Single substitutions in a helical minibinder against a MoaD/ThiS family protein

The target is a MoaD/ThiS family protein from the TACK group.

Target sequence: MQVKVRAFGELAKVLGREITLDVPTGSTVGDLLAKLGKGEKLVWEAASGDYQEQRLIILLGGLNIQFLNKEKTKLNDGDTVSLLPPAGGG

Starting design, a 94-residue minibinder and the first reference: ESRVERIIIAAIKLVSEFKKSGYEVFRKILSSAIDTLQDILQDLREGKDDETEYKNLAKNYLQLFVEVLRSDPEFVEQIQSYIDRIEDFIEELA

Backbone model:
Amino acid sequence: MQVKVRAFGELAKVLGREITLDVPTGSTVGDLLAKLGKGEKLVWEAASGDYQEQRLIILLGGLNIQFLNKEKTKLNDGDTVSLLPPAGGG
Amino acid sequence: ESRVERIIIAAIKLVSEFKKSGYEVFRKILSSAIDTLQDILQDLREGKDDETEYKNLAKNYLQLFVEVLRSDPEFVEQIQSYIDRIEDFIEELA
């Protein structure tokens, strides 16, 4: 299935503003992030500083996943996932 | 120009004014906020998705930004007026 990923600010400089990814049917947001993180692990670590309070803001269809099932939130074909950098991660 | 677009523009202007006030400790986070809000504004103007998506992006980002600003006890009194104005934008985006 195809999922669109939008990134903003400093994340866009690494990931691009918009990319389309193919993921297995039944994939979660966590699975999507792991696929993105394989090539961008150093950026994730630098941006977060390993602080949980500075986690990415992740929206699925306009809803913050912290109000869904967090990283276990299931994706559907044609979904858009938006990634915002941590505010303090400059 | 939609209501969400006007609020994001006003937020960028406020953060830019804050950056010009010369608090060097905040220079990087203020620049990052301007860049992020400008990217959201650009996508909103291009009509890449529903306006509600950009409302939620801006609201969630500004909420995190305020939390970061409030966490600096050395400057919180000096920047309180900026924090209050950002909170007003968050409320308008609710």

Every structure and every binding effect described here was computed; none was measured in a laboratory.

1. Val68His: Under this substitution, the predicted affinity of the binder did not move. Position 68 lies on helix 3 of the binder, where Val68 packed against the target's Ala87. His68 kept that contact and also reached the neighbouring Gly88. Both target residues are small and offer a side chain little to grip, which may be why a larger, more polar residue made no difference. The reference kept Val68.

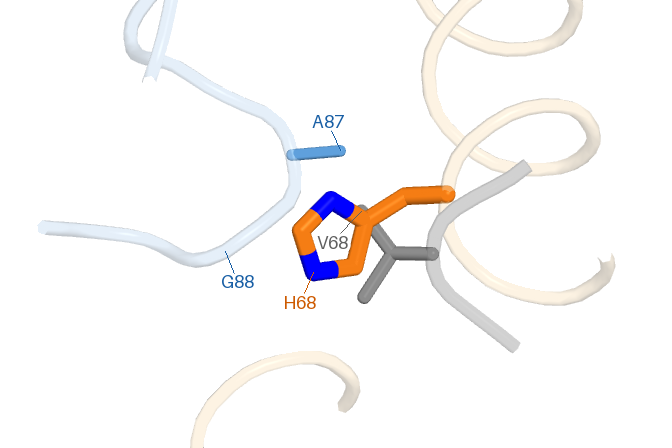
Close-up of Val68His with target residues Ala87 and Gly88; the old side chain is gray, the new one orange and the target's residues blue. Throughout, dashed lines are the polar contacts of just the one model drawn; the description keeps to bonds found in a majority of the models.

2. Glu53Asp: In this model, the substitution appeared to leave the binder worse at binding the target, by a plain margin. Glu53, on helix 3, had used its side chain to hydrogen-bond both the backbone of the target's Gly62 and Ser82. Asp53 made neither bond and came only marginally near Arg6. Close by, the binder's Asp49 stopped packing on Arg6, though it kept its salt bridge there and gained another with the target's Lys4. Asp carries the same charge as Glu on a shorter side chain, so the likely problem was reach: the charge remained, but its partners were lost. The reference kept Glu53.

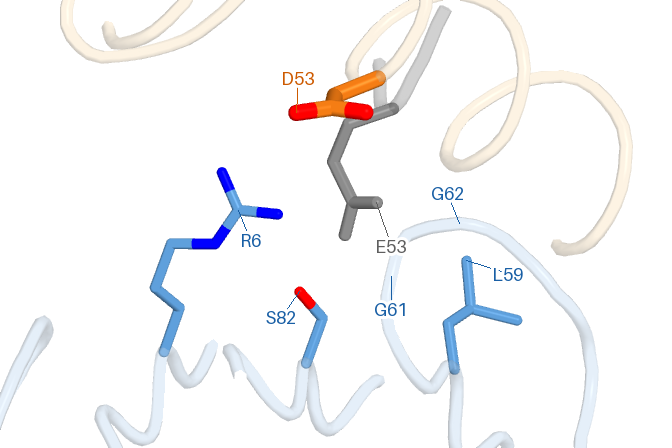
Close-up of Glu53Asp with target residues Arg6, Leu59, Gly61, Gly62 and Ser82.

3. Asn60Arg: Predicted affinity after this substitution stood far below that of the running best. Asn60, on helix 3, had packed on the target's Ile57 and Leu59 and hydrogen-bonded Asn64. With Arg60 the model could not place the binder with any confidence, so there are no new contacts to compare. Arg is much bigger than Asn and carries a positive charge, and a plausible reading is that neither feature suited a spot lined by two nonpolar residues. The reference kept Asn60.

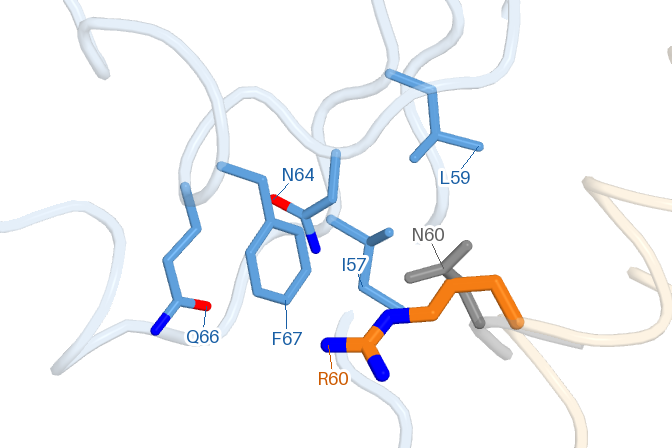
Close-up of Asn60Arg with target residues Ile57, Leu59, Asn64, Gln66 and Phe67.

4. Glu53Val: This substitution was worth a look, because it was predicted to improve binding to the target by a large margin. The side-chain hydrogen bonds from Glu53 to the Gly62 backbone and to Ser82 disappeared, and Val53 simply packed on Gly62. Two neighbouring contacts also went: Asp49 packing on Arg6, and Asn56 packing on Gly62. On a count of polar contacts this looks like a loss. One inference that fits both mutants at this position is that a charged side chain was costly to bury here, a cost that uncharged Val avoided and Asp did not. The Val53 mutant became the reference.

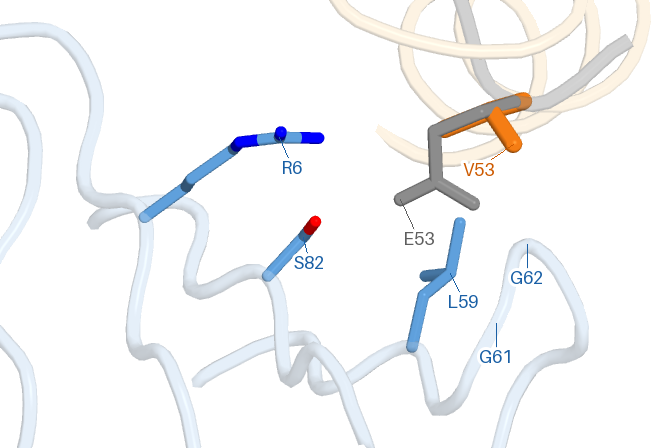
Close-up of Glu53Val with target residues Arg6, Leu59, Gly61, Gly62 and Ser82.

5. Asp49Gln: Under this substitution, the predicted affinity of the binder did not move. Asp49 sits in the loop before helix 3 and had formed a salt bridge with the target's Arg6. Gln49 gave that up, packing instead on Thr80 and hydrogen-bonding Ser82. The surroundings rearranged as well: the binder's Asp43 picked up a salt bridge with Arg6, while Lys48 lost its backbone hydrogen bond to Arg6 and packed against it, placing two positive charges close together. Since Arg6 still had an acidic partner, the gains and losses may have roughly cancelled. The reference kept Asp49.

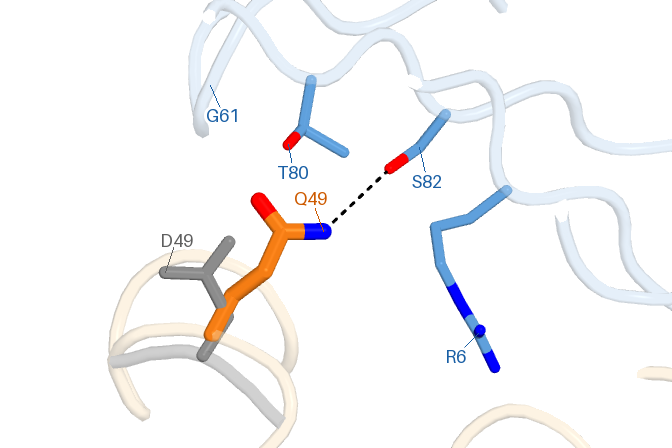
Close-up of Asp49Gln with target residues Arg6, Gly61, Thr80 and Ser82.

6. Phe65Leu: In this model, the substitution appeared to leave the binder no better or worse at binding the target. Phe65, on helix 3, had packed on the target's Ala87. Leu65, smaller and without the aromatic ring, held no lasting contact with the target, and nearby Val68 stopped packing on Gly88. That these losses cost nothing in the prediction suggests that the contact between Phe65 and Ala87 contributed little. The reference kept Phe65.

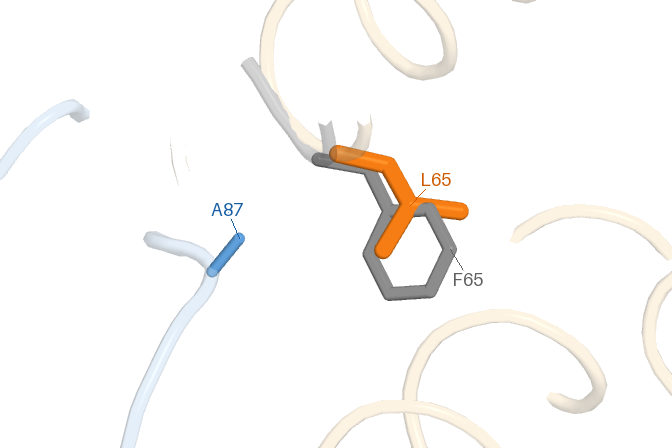
Close-up of Phe65Leu with target residue Ala87.

7. Ser32Asn: Predicted affinity after this substitution stood level with that of the running best. Ser32, on helix 2, had only grazed the target's Glu10. The larger Asn32 packed on it, while Leu57, over on helix 3, no longer packed on Ser82. Both Ser and Asn are polar and uncharged, so the swap brought no new charge to set against Glu10, which may be why the extra contact counted for little. The reference kept Ser32.

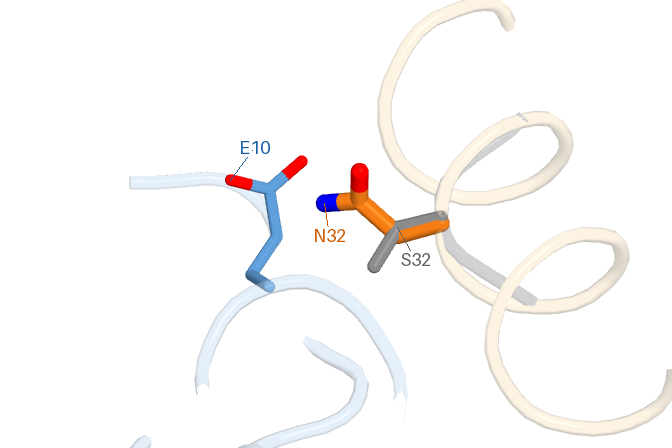
Close-up of Ser32Asn with target residue Glu10.

8. Asn56Asp: This substitution was worth a look, because it was predicted to impair binding to the target, by a plain margin. Asn56, on helix 3, had used its side chain to hydrogen-bond the backbone of the target's Gly62. Asp56 lost that bond and merely packed on the glycine, while Asp49 regained some packing on Arg6. Asn and Asp are nearly the same size and differ chiefly in charge, so the likely inference is that a negative charge was poorly suited to this spot beside Gly62. The reference kept Asn56.

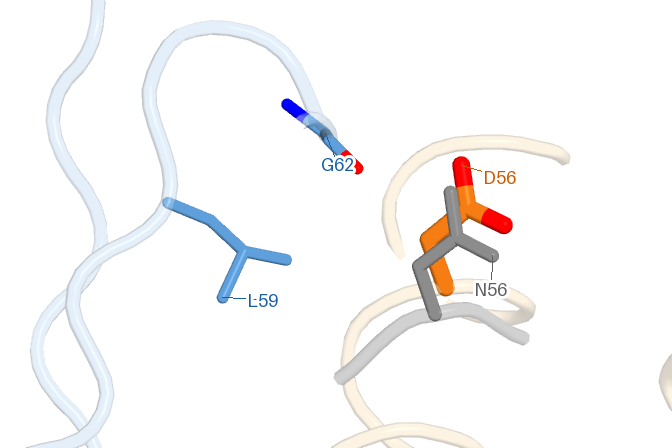
Close-up of Asn56Asp with target residues Leu59 and Gly62.

9. Asp49His: Under this substitution, the predicted affinity of the binder moved downward, and by a large margin. The salt bridge between Asp49 and the target's Arg6 was the contact at stake. No trustworthy placement came out of the model for the His49 mutant, so what replaced it is unknown. Losing the acid cannot be the whole explanation, because Gln49 had lost it too and held level. The ring of His may have been harder to accommodate in this loop, but the contacts do not settle the matter. The reference kept Asp49.

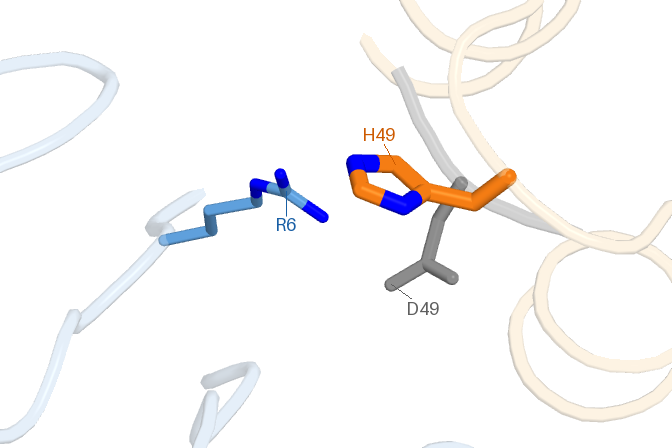
Asp49His laid onto the earlier design's pose, with target residue Arg6.

10. Leu64Val: In this model, the substitution appeared to leave the binder no better or worse at binding the target. Leu64, on helix 3, had packed on the target's Ile57, Pro86 and Ala87. Val64, a little smaller, kept Ile57 and Ala87 and let go of Pro86. The nonpolar character of the side chain was unchanged, and the contact with Pro86 seems to have mattered little. The reference kept Leu64.

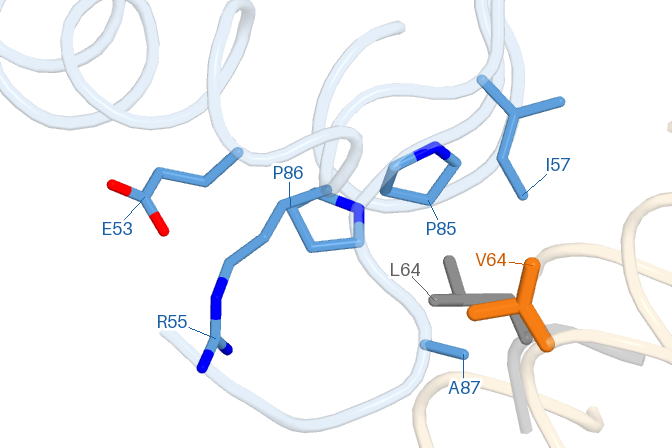
Close-up of Leu64Val with target residues Glu53, Arg55, Ile57, Pro85, Pro86 and Ala87.

11. Leu64Phe: Predicted affinity after this substitution stood level with that of the running best. The change went the other way in size, from Leu to a bulkier aromatic side chain, yet the contacts ended up the same as with Val64: Phe64 packed on the target's Ile57 and Ala87, without Pro86. Taken together, the two mutants suggest that the size of a nonpolar residue at position 64 was not critical. The reference kept Leu64.

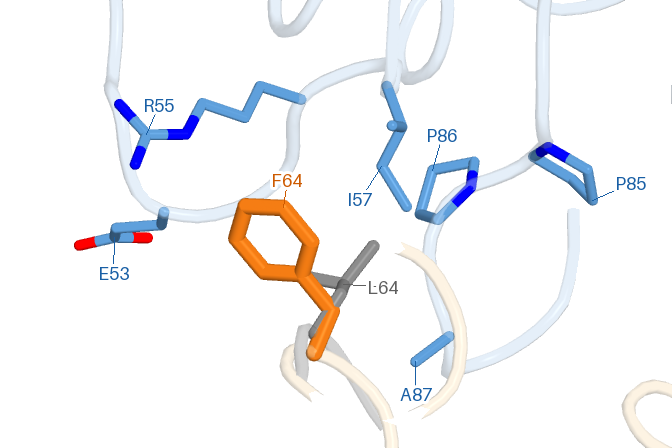
Close-up of Leu64Phe with target residues Glu53, Arg55, Ile57, Pro85, Pro86 and Ala87.

12. Asp43Phe: This substitution was worth a look, because it was predicted to impair binding to the target severely. Asp43, on helix 2, had packed on the target's Phe8 and formed a salt bridge with Arg17. With Phe43 the model found no binding arrangement it could trust. Phe might have been expected to suit Phe8, but it cannot pair with a positive charge, and the loss of the acid opposite Arg17 is the likeliest reason for the drop. The reference kept Asp43.

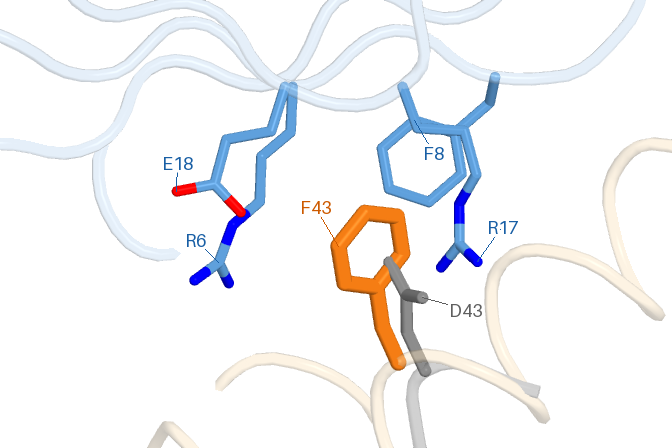
Close-up of Asp43Phe with target residues Arg6, Phe8, Arg17 and Glu18.

13. Asp35Glu: Under this substitution, the predicted affinity of the binder did not move. Asp35, on helix 2, had made a salt bridge with the target's Lys13 while lying close to Glu10, whose charge is the same as its own. Glu35 reproduced both the favourable pairing and the unfavourable one. With the charge conserved and the side chain only slightly longer, an unchanged result is what the contacts would lead one to expect. The reference kept Asp35.

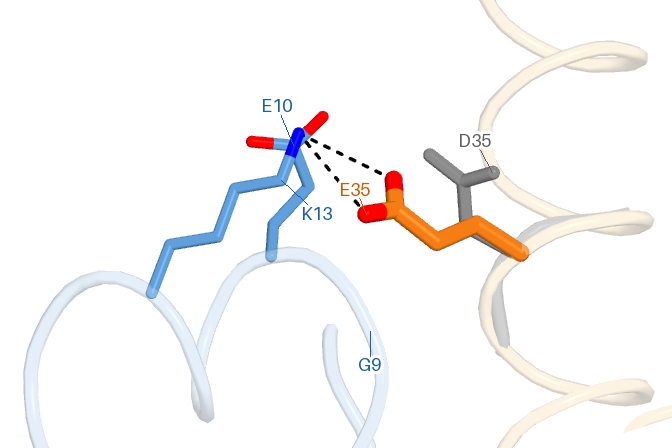
Close-up of Asp35Glu with target residues Gly9, Glu10 and Lys13.

14. Lys48Leu: In this model, the substitution appeared to leave the binder no better or worse at binding the target. Lys48 lies in the loop between helices 2 and 3, and its listed contact was a hydrogen bond from its own backbone to the target's Arg6. Leu48 made the same bond. Because that contact does not involve the side chain, exchanging a charged residue for a nonpolar one probably had little to act on. The reference kept Lys48.

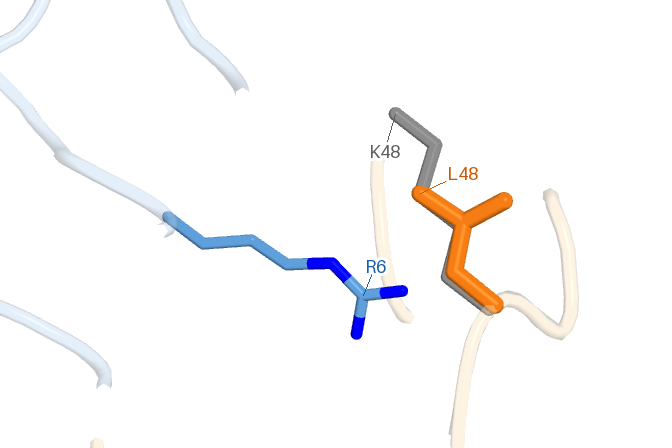
Close-up of Lys48Leu with target residue Arg6.

15. Leu64Ser: Predicted affinity after this substitution stood above that of the running best, by a plain margin. Where Leu64 had packed on the target's Ile57, Pro86 and Ala87, the small, polar Ser64 only skimmed Ile57 and Ala87. Elsewhere, Thr36 stopped packing on Pro85, and Tyr61 stopped packing on Leu84. Every listed change was a loss, so the contacts do not explain the gain. The Ser64 mutant, which also carried Val53, became the reference.

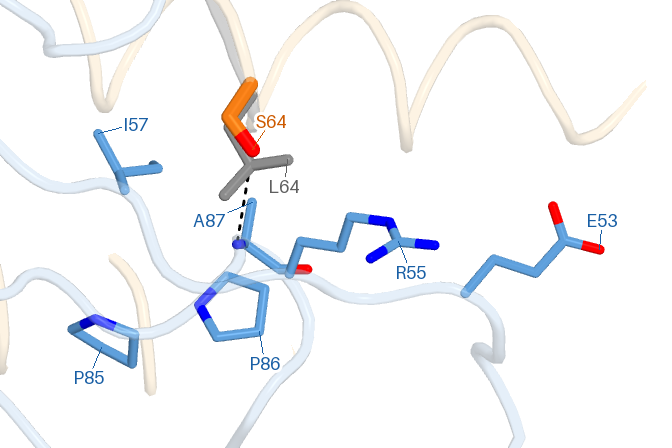
Close-up of Leu64Ser with target residues Glu53, Arg55, Ile57, Pro85, Pro86 and Ala87.

16. Lys48Ile: This substitution was worth a look, although it was predicted not to move binding to the target. Ile48 gave up the backbone hydrogen bond to the target's Arg6 and packed on that residue instead. Around it, Asp43 gained a salt bridge with Arg6 as Asp49 lost its own, and Gln42 let go of Arg17. Arg6 thus exchanged one acidic partner for another, which may be why the result held level. The reference kept Lys48.

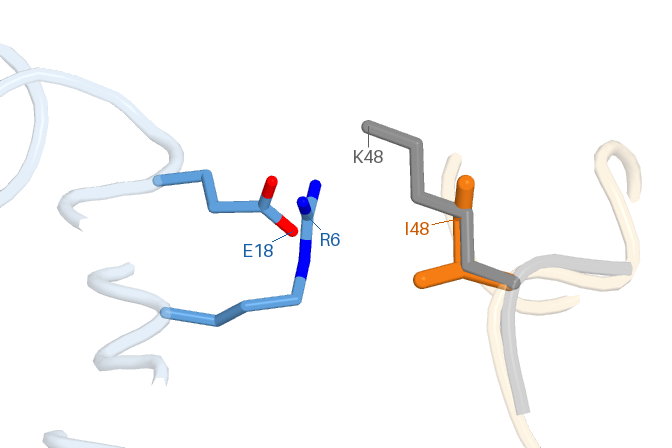
Close-up of Lys48Ile with target residues Arg6 and Glu18.

17. Asp43Gln: Under this substitution, the predicted affinity of the binder moved sharply downward. Gln43 still packed on the target's Phe8 and also on Arg17, but the salt bridge with Arg17 was gone. The whole binder shifted in its modelled position. Asp35 lost its salt bridge with Lys13, and Asp39 lost both its packing on Arg17 and its backbone hydrogen bond to it, while Tyr61 gained packing on Leu84. Gln is polar but uncharged, so, as with Phe43, the missing negative charge is the likeliest cause. The reference kept Asp43.

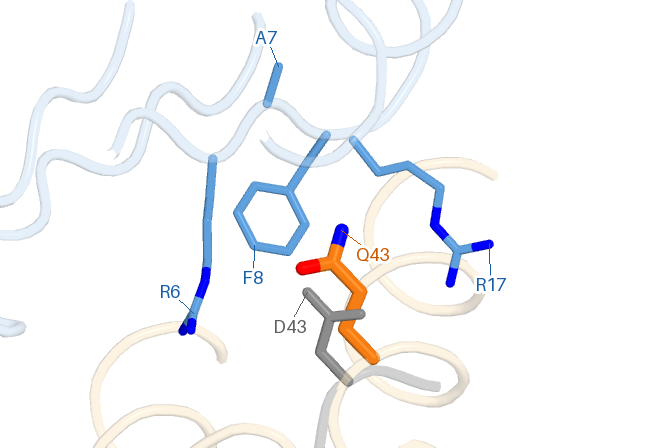
Close-up of Asp43Gln with target residues Arg6, Ala7, Phe8 and Arg17.

18. Ile29Thr: In this model, the substitution appeared to leave the binder no better or worse at binding the target. Ile29, on helix 2, had packed on the target's Gly88, and Thr29 did the same. Glycine has no side chain to favour a nonpolar partner over a more polar one, which may be why the exchange was neutral. The reference kept Ile29.

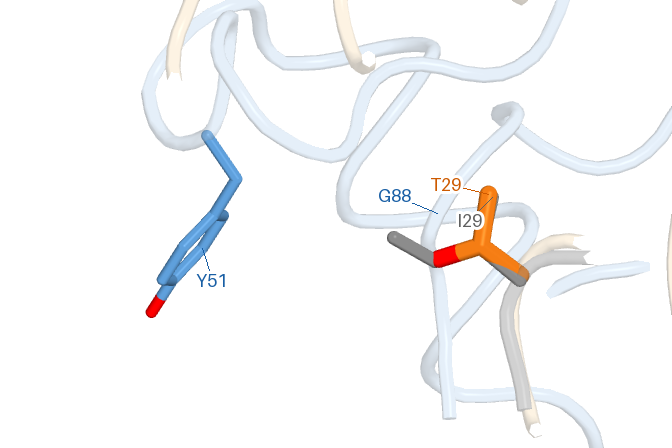
Close-up of Ile29Thr with target residues Tyr51 and Gly88.

The best design overall was therefore the starting binder with Glu53Val/Leu64Ser. It was predicted to bind far better than the starting design, and its modelled interface was a confident one.

Final design: ESRVERIIIAAIKLVSEFKKSGYEVFRKILSSAIDTLQDILQDLREGKDDETVYKNLAKNYLQSFVEVLRSDPEFVEQIQSYIDRIEDFIEELA

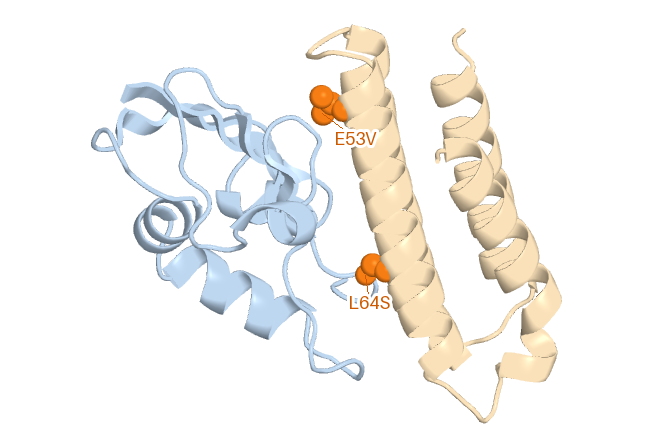
The whole final complex, with the target in pale blue, the binder in pale orange and the side chains that differ from the start as orange spheres.

What this target wants from a binder

The predictions favor an acidic face on helix 2, set against the target's basic residues. Asp43, opposite Arg17, was the clearest case: neither an aromatic nor an uncharged polar residue could replace it. Asp39 also pairs with Arg17, and Asp35 with Lys13, where Glu served equally well; Asp39 itself was never varied. Arg6 takes an acidic partner from Asp49 or Asp43. Position 49 tolerated Gln but not His, so an acid there is useful rather than essential.

On helix 3, the side chains facing Gly62 do best without a negative charge. Position 53 favored a small nonpolar residue, Val, over Glu, and Asp was worse still. Position 56 favored Asn over Asp. Position 60 favored Asn, and a large, positively charged Arg there is best avoided. Leu57, which packs on Phe8, Leu59, Ser82 and Leu84, and Ile40, on Phe8 and Leu84, supply the nonpolar core, though neither was tested by substitution.

Position 64 accepted nonpolar residues of several sizes and favored Ser, for reasons the contacts leave open. The tested changes at positions 29, 32, 35, 48, 65 and 68 made no predicted difference, which leaves these places freer to serve other needs, such as solubility.